# Designing a minibinder against a Gordonia PE domain protein

The target is a PE domain-containing protein from Gordonia, and the sequence used here may represent just one of its domains.

Target sequence: MPEPKLSVEADELLTAAADLDRLADRVERSVIGASDRKTIAAAGRDEVSVAVASSFDAVAQGFDDDAASGVLELRKLAATLRAQSTRIVGADEEIARSMRT

The site is a long, mostly helical surface with nonpolar side chains interspersed among charged ones. A 93-residue minibinder meets it mainly through its second and third helices.

Starting binder: MSKKIKKIDKKVDELEDGEVIDYDEDNPTLSKFVRRSKKQAKQGVKIYKEYEKNGEDPDDEFGEELLKLLEKYEELMELGIEINIVVKKVKKL

Computed backbone of the complex, before any changes:
Amino acid sequence: MPEPKLSVEADELLTAAADLDRLADRVERSVIGASDRKTIAAAGRDEVSVAVASSFDAVAQGFDDDAASGVLELRKLAATLRAQSTRIVGADEEIARSMRT
Amino acid sequence: MSKKIKKIDKKVDELEDGEVIDYDEDNPTLSKFVRRSKKQAKQGVKIYKEYEKNGEDPDDEFGEELLKLLEKYEELMELGIEINIVVKKVKKL
């Protein structure tokens, strides 16, 4: 019987990496950017609307940086998991080759 | 209060009452994002309720733009939950 535990772990790492990249793509598409905040400010004219838009803008500014950093971390983690999967597969192949040499 | 706002408000309340978003010391930026996504959605619902309470028409052009932003916050909150699930799975590997 082959070594199914090593194959399952490598496949699970690749699946997780793909999931992390998909989540990163969705975060990038969902981020509230400066353009969206500017649209809200332009739509509001009275004192109440300006205060509401200002409150949204203040909350969103810190989040944009956190979201961008989160996307980079998700991409980095995905790449790490793929590299780990490759190392698991490569170690198995190296053992097989060393038995011939 | 619109149907969409009621759904988002309920979702935010349920998350606050029932689920603790895990902290991962090895991924502090990601943990911060997950916590902030919930906080952003909660704050957005609060701001929208204040707009409606002040007698403003929540269906006017400004109210529609606020709703669009709140929907983005809600999606980011849901993404934060999904990210936490994947990170927990990775830690088991």
């Amino acid at each position: 019987m082959p070594e199914p535990k090593l194959s399952v772990e490598a496949d699970e790492l690749l699946t997780a990496a793909a999931d992390l990249d998909r989540l990163a793509d969705r975060v990038e598409r969902s981020v509230i950017g400066a353009s969206d905040r500017k649209t809200i400010a332009a739509a509001g004219r009275d004192e109440v609307s300006v205060a509401v838009a200002s409150s949204f803008d203040a909350v969103a500014q810190g989040f944009d940086d956190d979201a961008a950093s989160g996307v980079l971390e998700l991409r980095k983690l995905a790449a790490t998991l793929r590299a780990q999967s490759t190392r698991i597969v490569g170690a198995d192949e190296e053992i097989a080759r060393s038995m011939r040499t | 209060m619109s149907k969409k706002i009621k759904k988002i408000d309920k979702k935010v309340d349920e998350l606050e009452d029932g689920e603790v978003i895990d902290y991962d010391e090895d991924n502090p930026t990601l943990s911060k994002f997950v916590r902030r996504s919930k906080k952003q959605a909660k704050q957005g619902v609060k701001i929208y309720k204040e707009y409606e309470k002040n007698g403003e028409d929540p269906d006017d052009e400004f109210g529609e733009e606020l709703l669009k932003l709140l929907e983005k916050y809600e999606e980011l909150m849901e993404l934060g939950i999904e990210i936490n699930i994947v990170v927990k799975k990775v830690k088991k590997l």

Every structure and binding outcome below is computed, and none is measured. Each design is made from the template, meaning the best design so far.

## 1. Phe62 to Leu

Binder Phe62, in helix 3, rests against target Ile40, Ser49, Val52 and Ala53. In the Leu variant, the predicted interaction with the target is roughly preserved, and the template stays.

The pose shifts, with Leu62 keeping all those partners but Ser49. An aromatic ring appears dispensable here.

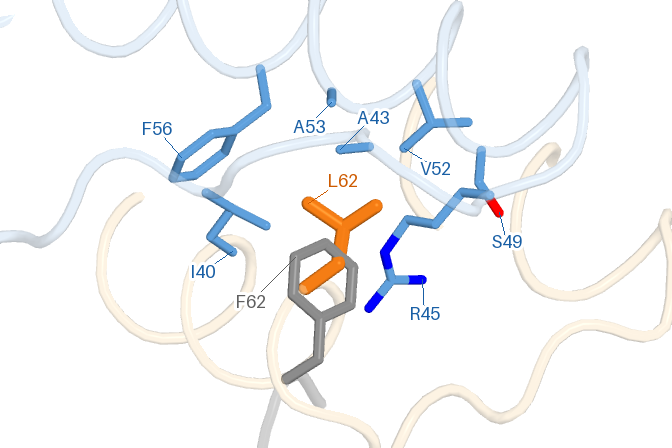
Phe62 to Leu, with the old side chain gray, the new one orange, and target residues including Ile40, Val52 and Ala53 blue. These views use one predicted model apiece and draw its polar contacts as dashes; only those that persist from model to model count as bonds in the text.

## 2. Glu75 to Asn and Leu79 to Gln

In binder helix 3, Glu75 hydrogen-bonds to target Ser30, and Leu79 lies against target Arg26 and Val27. The model suggests that the pair leaves affinity far lower than before.

No reliable pose emerges. Shortening the hydrogen-bonding side chain or putting a polar amide against valine could each be costly, but their effects cannot be separated.

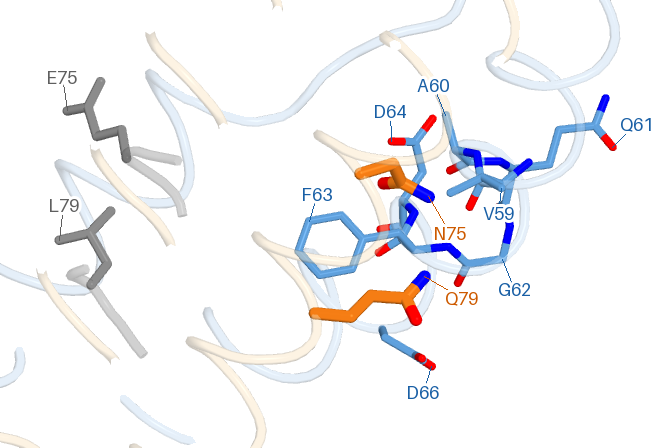
Glu75 to Asn and Leu79 to Gln, laid onto the template's pose, with target Val59, Phe63 and Asp66.

## 3. Arg36 to Ile

Binder Arg36, in helix 2, leans on target Phe63 and forms a salt bridge with target Asp66. Prediction: Arg36 to Ile in the binder greatly weakens binding to the target.

The variant cannot be placed with confidence. Isoleucine is short and uncharged, so it probably cannot replace a side chain that both covers a ring and pairs with an acid.

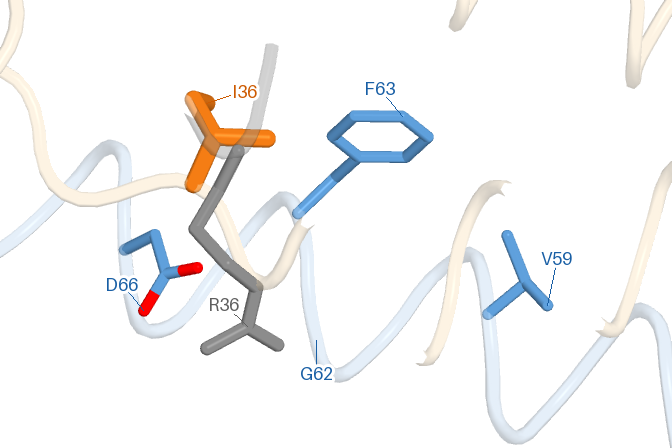
Arg36 to Ile, with target Phe63 and Asp66.

## 4. Thr29 to Lys

Binder Thr29, in helix 2, touches target Ser69 and Glu73. Note on Thr29 to Lys: predicted binding goes up, and this design becomes the template.

Lys29 stays against target Glu73, while binder Phe33 gains contact with target Gly70. A positive charge near the acid may help, although no salt bridge is seen. Lysine also generally suits a helix better than threonine does.

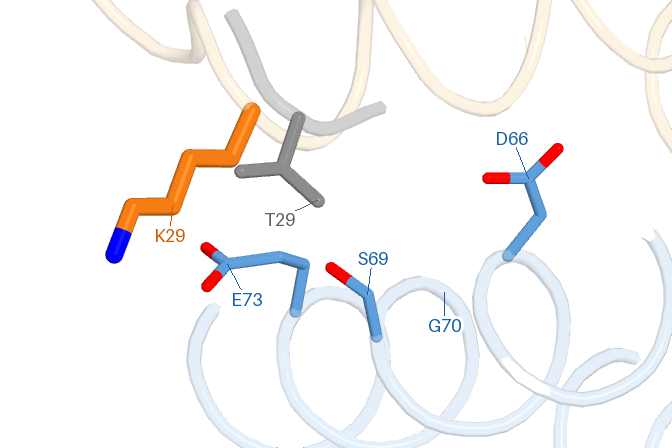
Thr29 to Lys, with target Ser69, Gly70 and Glu73.

## 5. Leu30 to Ala

Binder Leu30, in helix 2, sits against target Glu73 and Leu74. Upon mutation to Ala, the complex is predicted to form far less readily.

The model settles on no dependable arrangement. Alanine's methyl group probably falls short of target Leu74, leaving a gap in the nonpolar packing.

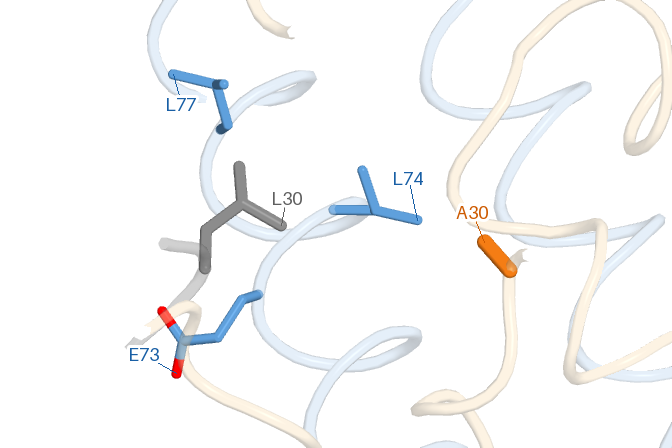
Leu30 to Ala, laid onto the template's pose, with target Glu73, Leu74 and Leu77.

## 6. Arg36 to Ile alongside Lys29

In the current template, binder Arg36 lies against target Asp66 and forms a salt bridge with it. In the Ile variant, the predicted interaction is severely weakened.

Again the pose is uncertain. The added lysine at binder position 29 apparently cannot make up for losing this arginine.

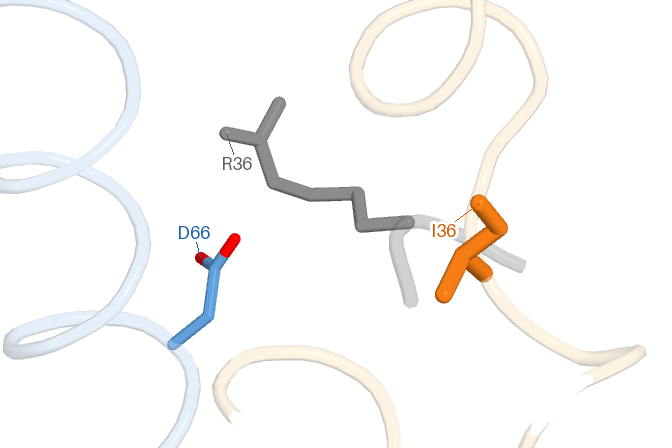
Arg36 to Ile, laid onto the template's pose, with target Asp66.

## 7. Phe62 to Leu and Val90 to Ile

These mutations lie at opposite ends of binder helix 3. Phe62 touches target Ile40, Val52 and Ala53, and Val90 touches target Leu81. The model suggests that the pair leaves affinity higher than before, and both enter the template.

Leu62 now meets target Arg45 and Ser49, while Ile90 reaches target Ala16, Leu20, Leu77 and Leu81. Fuller packing of that nonpolar patch is a plausible reason, since Leu62 alone is neutral in design 1. Without an Ile90-only variant, however, the credit stays with the pair.

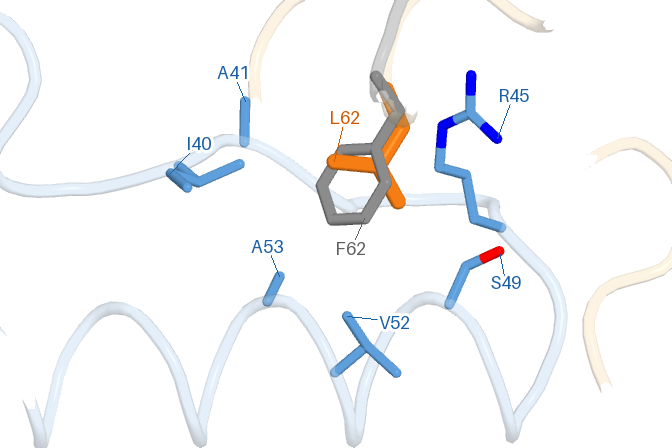
Phe62 to Leu, with target Ile40, Arg45, Ser49 and Val52.

## 8. Gly55 to Trp and Leu79 to Tyr

Binder Gly55, in a loop, only grazes target Val48, while binder Leu79 contacts target Arg26 and Val27. Prediction: these mutations sharply weaken binding.

Trp55 meets target Ser49, and Tyr79 adds target Leu23, but binder Lys32 loses its salt bridge to target Asp66. The loop may need glycine's flexibility, or either ring may displace the helices. Added contacts need not mean a better fit.

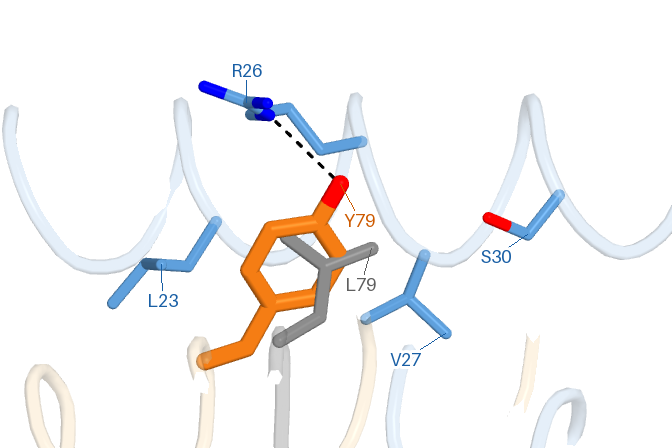
Leu79 to Tyr, with target Leu23, Arg26, Val27 and Ser30.

## 9. Ile47 to Leu

Binder Ile47, in helix 2, nestles against target Val52, Ser55 and Phe56. Note on Ile47 to Leu: predicted binding goes down.

Leu47 keeps target Ser55 and Phe56 but loses Val52. Leucine and isoleucine are the same size, so the position of the branch probably matters to the fit.

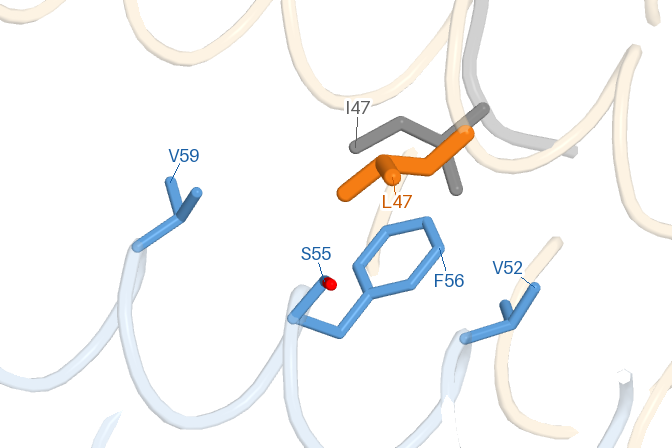
Ile47 to Leu, with target Val52, Ser55 and Phe56.

## 10. Val86 to Leu

Binder Val86, in helix 3, contacts target Asp19, Leu20 and Leu23. Upon mutation to Leu, the complex is predicted to form more readily, and this design becomes the template.

Leu86 retains only target Asp19 and Leu20. Elsewhere, binder Asn27 gains target Glu73, and binder Phe33 regains target Asp66 and Gly70. The local contacts do not explain the gain, though leucine may stabilize the helix or subtly reseat the binder.

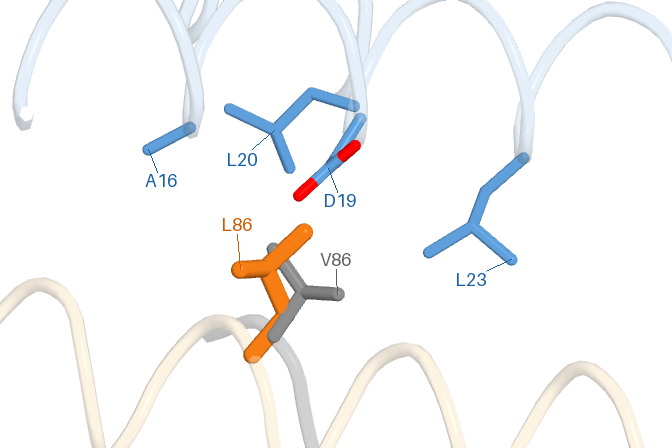
Val86 to Leu, with target Asp19, Leu20 and Leu23.

## 11. Ile47 to Leu and Lys68 to Leu

Binder Ile47 now touches target Ser55, Phe56 and Val59, while Lys68, in binder helix 3, has no consistent target partner. In the double variant, the predicted interaction is about preserved, and neither mutation is kept.

Leu47 loses target Val59, and Leu68 finds target Arg37. The new contact may offset a cost at position 47, or this template may tolerate Leu47 better than the previous one.

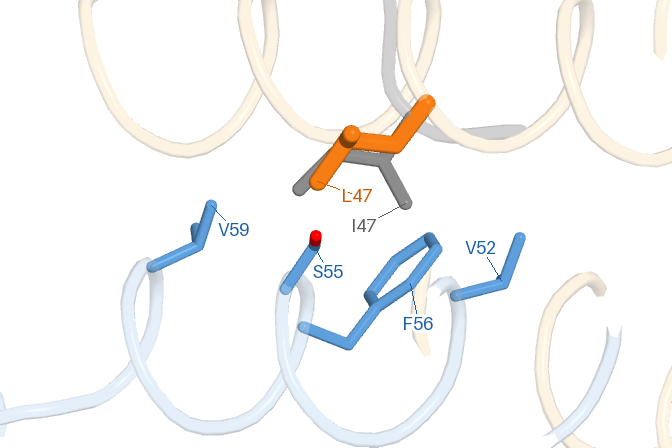
Ile47 to Leu, with target Ser55, Phe56 and Val59.

## 12. Glu61 to Asp and Tyr73 to Met

In binder helix 3, Glu61 just brushes target Arg45, and Tyr73 lies against target Phe56 and Phe63. The model suggests that the pair leaves affinity lower than before.

Asp61 makes no lasting contact. Met73 keeps both phenylalanines and adds target Ile32, but binder Asn27, Leu30 and Lys32 lose contacts. Methionine may fit these rings less well, although this design cannot separate the mutations.

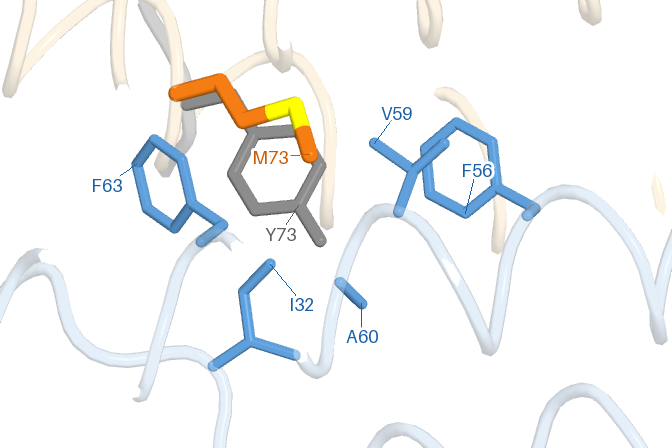
Tyr73 to Met, with target Ile32, Phe56 and Phe63.

## 13. Gln40 to Asp

Binder Gln40, in helix 2, touches target Val59 and Phe63 and hydrogen-bonds to the Val59 backbone. Prediction: Gln40 to Asp greatly weakens binding to the target.

Asp40 touches the same residues but loses the hydrogen bond and brings a negative charge near target Asp66. Both changes probably hurt, since a carboxylate cannot donate a hydrogen bond and repels a neighboring acid.

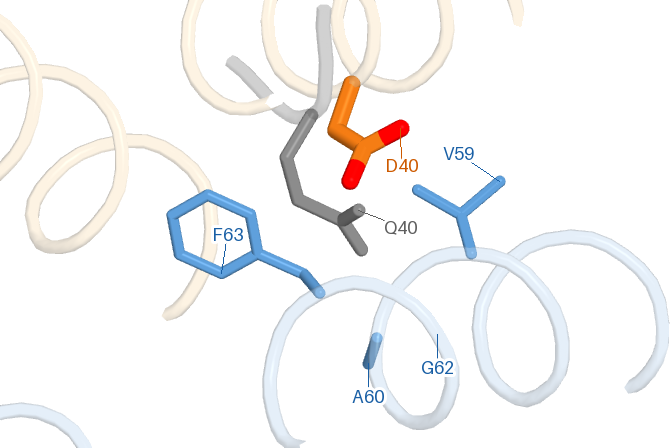
Gln40 to Asp, with target Val59 and Phe63.

## 14. Tyr73 to Met

Binder Tyr73, against target Phe56 and Phe63, is now mutated on its own. Note on Tyr73 to Met: computed binding goes down.

Met73 contacts target Val59 and Phe63, and binder Asn27, Leu30 and Lys32 again lose contacts. Design 12 declines even with the target Phe56 contact intact, so the likelier shared cause is the missing ring, whose rigid face may help seat the binder.

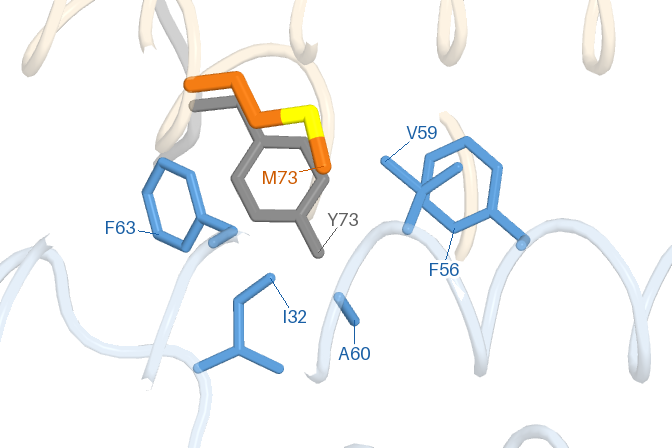
Tyr73 to Met, with target Phe56, Val59 and Phe63.

## 15. Ile90 to Glu

Binder Ile90 sits among target Ala16, Leu20 and Leu81. Upon mutation to Glu, the complex is expected to form far less readily.

Glu90 keeps only target Leu81, and binder Arg36 loses its hydrogen bonds to the target backbone. Burying a charge in this nonpolar patch is probably too costly.

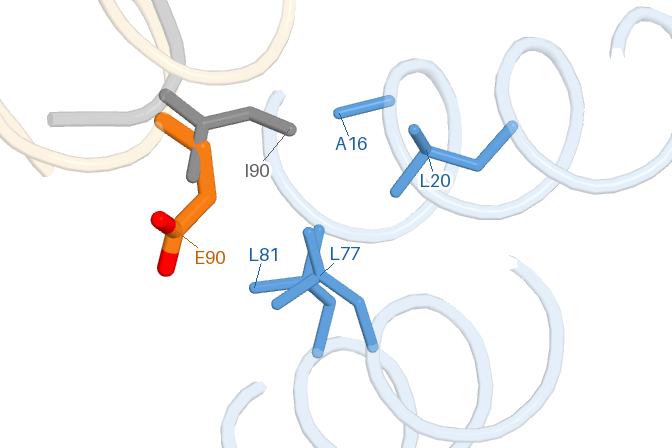
Ile90 to Glu, with target Ala16, Leu20, Leu77 and Leu81.

## 16. Phe33 to Leu

Binder Phe33, in helix 2, spans target Val27, Phe63, Asp66, Ala67 and Gly70. In the Leu variant, the modelled interaction is greatly weakened.

Leu33 no longer reaches target Val27 or Gly70, and binder Gln40 loses its hydrogen bond to target Val59. The target's small Ala67 and Gly70 probably leave a hollow that a ring fills better than leucine can.

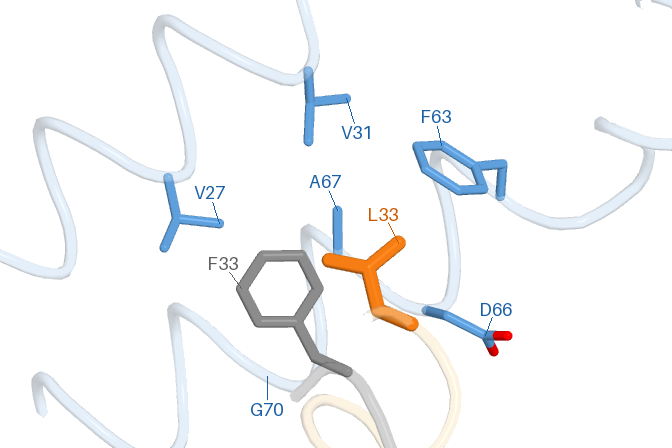
Phe33 to Leu, with target Val27, Phe63, Ala67 and Gly70.

## 17. Tyr73 to Met and Ile83 to Thr

In binder helix 3, Tyr73 contacts target Phe56 and Phe63, and Ile83 bridges target Leu23 and Leu74. The model suggests that the pair leaves affinity lower than before.

Met73 touches target Phe56, Val59 and Phe63, while the smaller, polar Thr83 scarcely reaches either leucine. Met73 alone is already unfavorable, so any added cost from Thr83 is unclear.

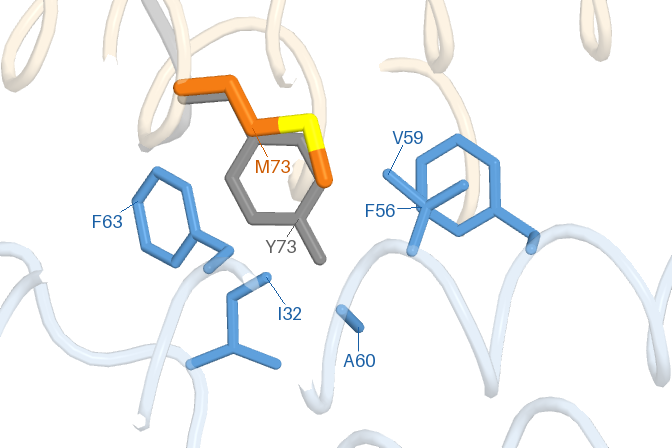
Tyr73 to Met, with target Ile32, Phe56, Val59 and Phe63.

## The resulting binder

The best overall is design 10, which carries Thr29 to Lys, Phe62 to Leu, Val86 to Leu and Val90 to Ile. Its predicted binding is far better than the starting binder's, and its interface is modelled with confidence.

Final binder: MSKKIKKIDKKVDELEDGEVIDYDEDNPKLSKFVRRSKKQAKQGVKIYKEYEKNGEDPDDELGEELLKLLEKYEELMELGIEINILVKKIKKL

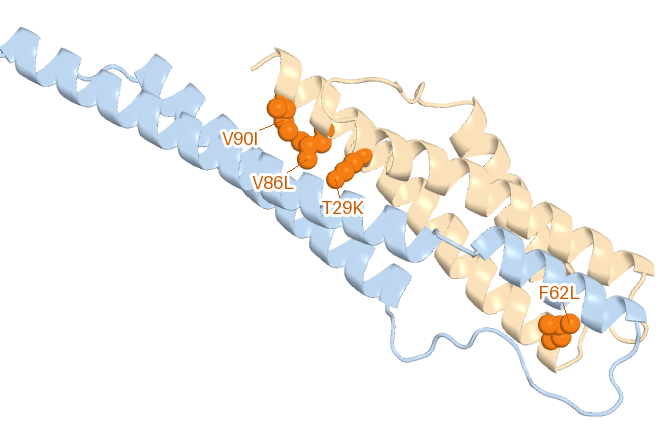
The whole final complex, with the target pale blue, the binder pale orange, and side chains that differ from the start as orange spheres.

## What this target wants from a binder

On binder helix 2, the predictions favor leucine at 30 against target Leu74 and an aromatic ring at 33 over target Ala67 and Gly70. They also favor arginine at 36 to pair with target Asp66, and a neutral hydrogen-bond donor at 40 for the backbone of target Val59. Lysine is preferred to threonine at 29, near target Glu73, and isoleucine is the safer choice at 47.

On binder helix 3, they favor tyrosine at 73 against target Phe56 and Phe63, leucine at 86, and a nonpolar side chain such as isoleucine at 90, facing target Leu20 and Leu81. Position 62 accepts phenylalanine or leucine. Binder Gly55, Glu75, Leu79 and Ile83 are sensible to retain, though the evidence comes only from paired mutations.

The predictions argue against acidic side chains at binder positions 40 and 90, smaller ones at 30 and 33, and giving up the arginine at 36 or the ring at 73.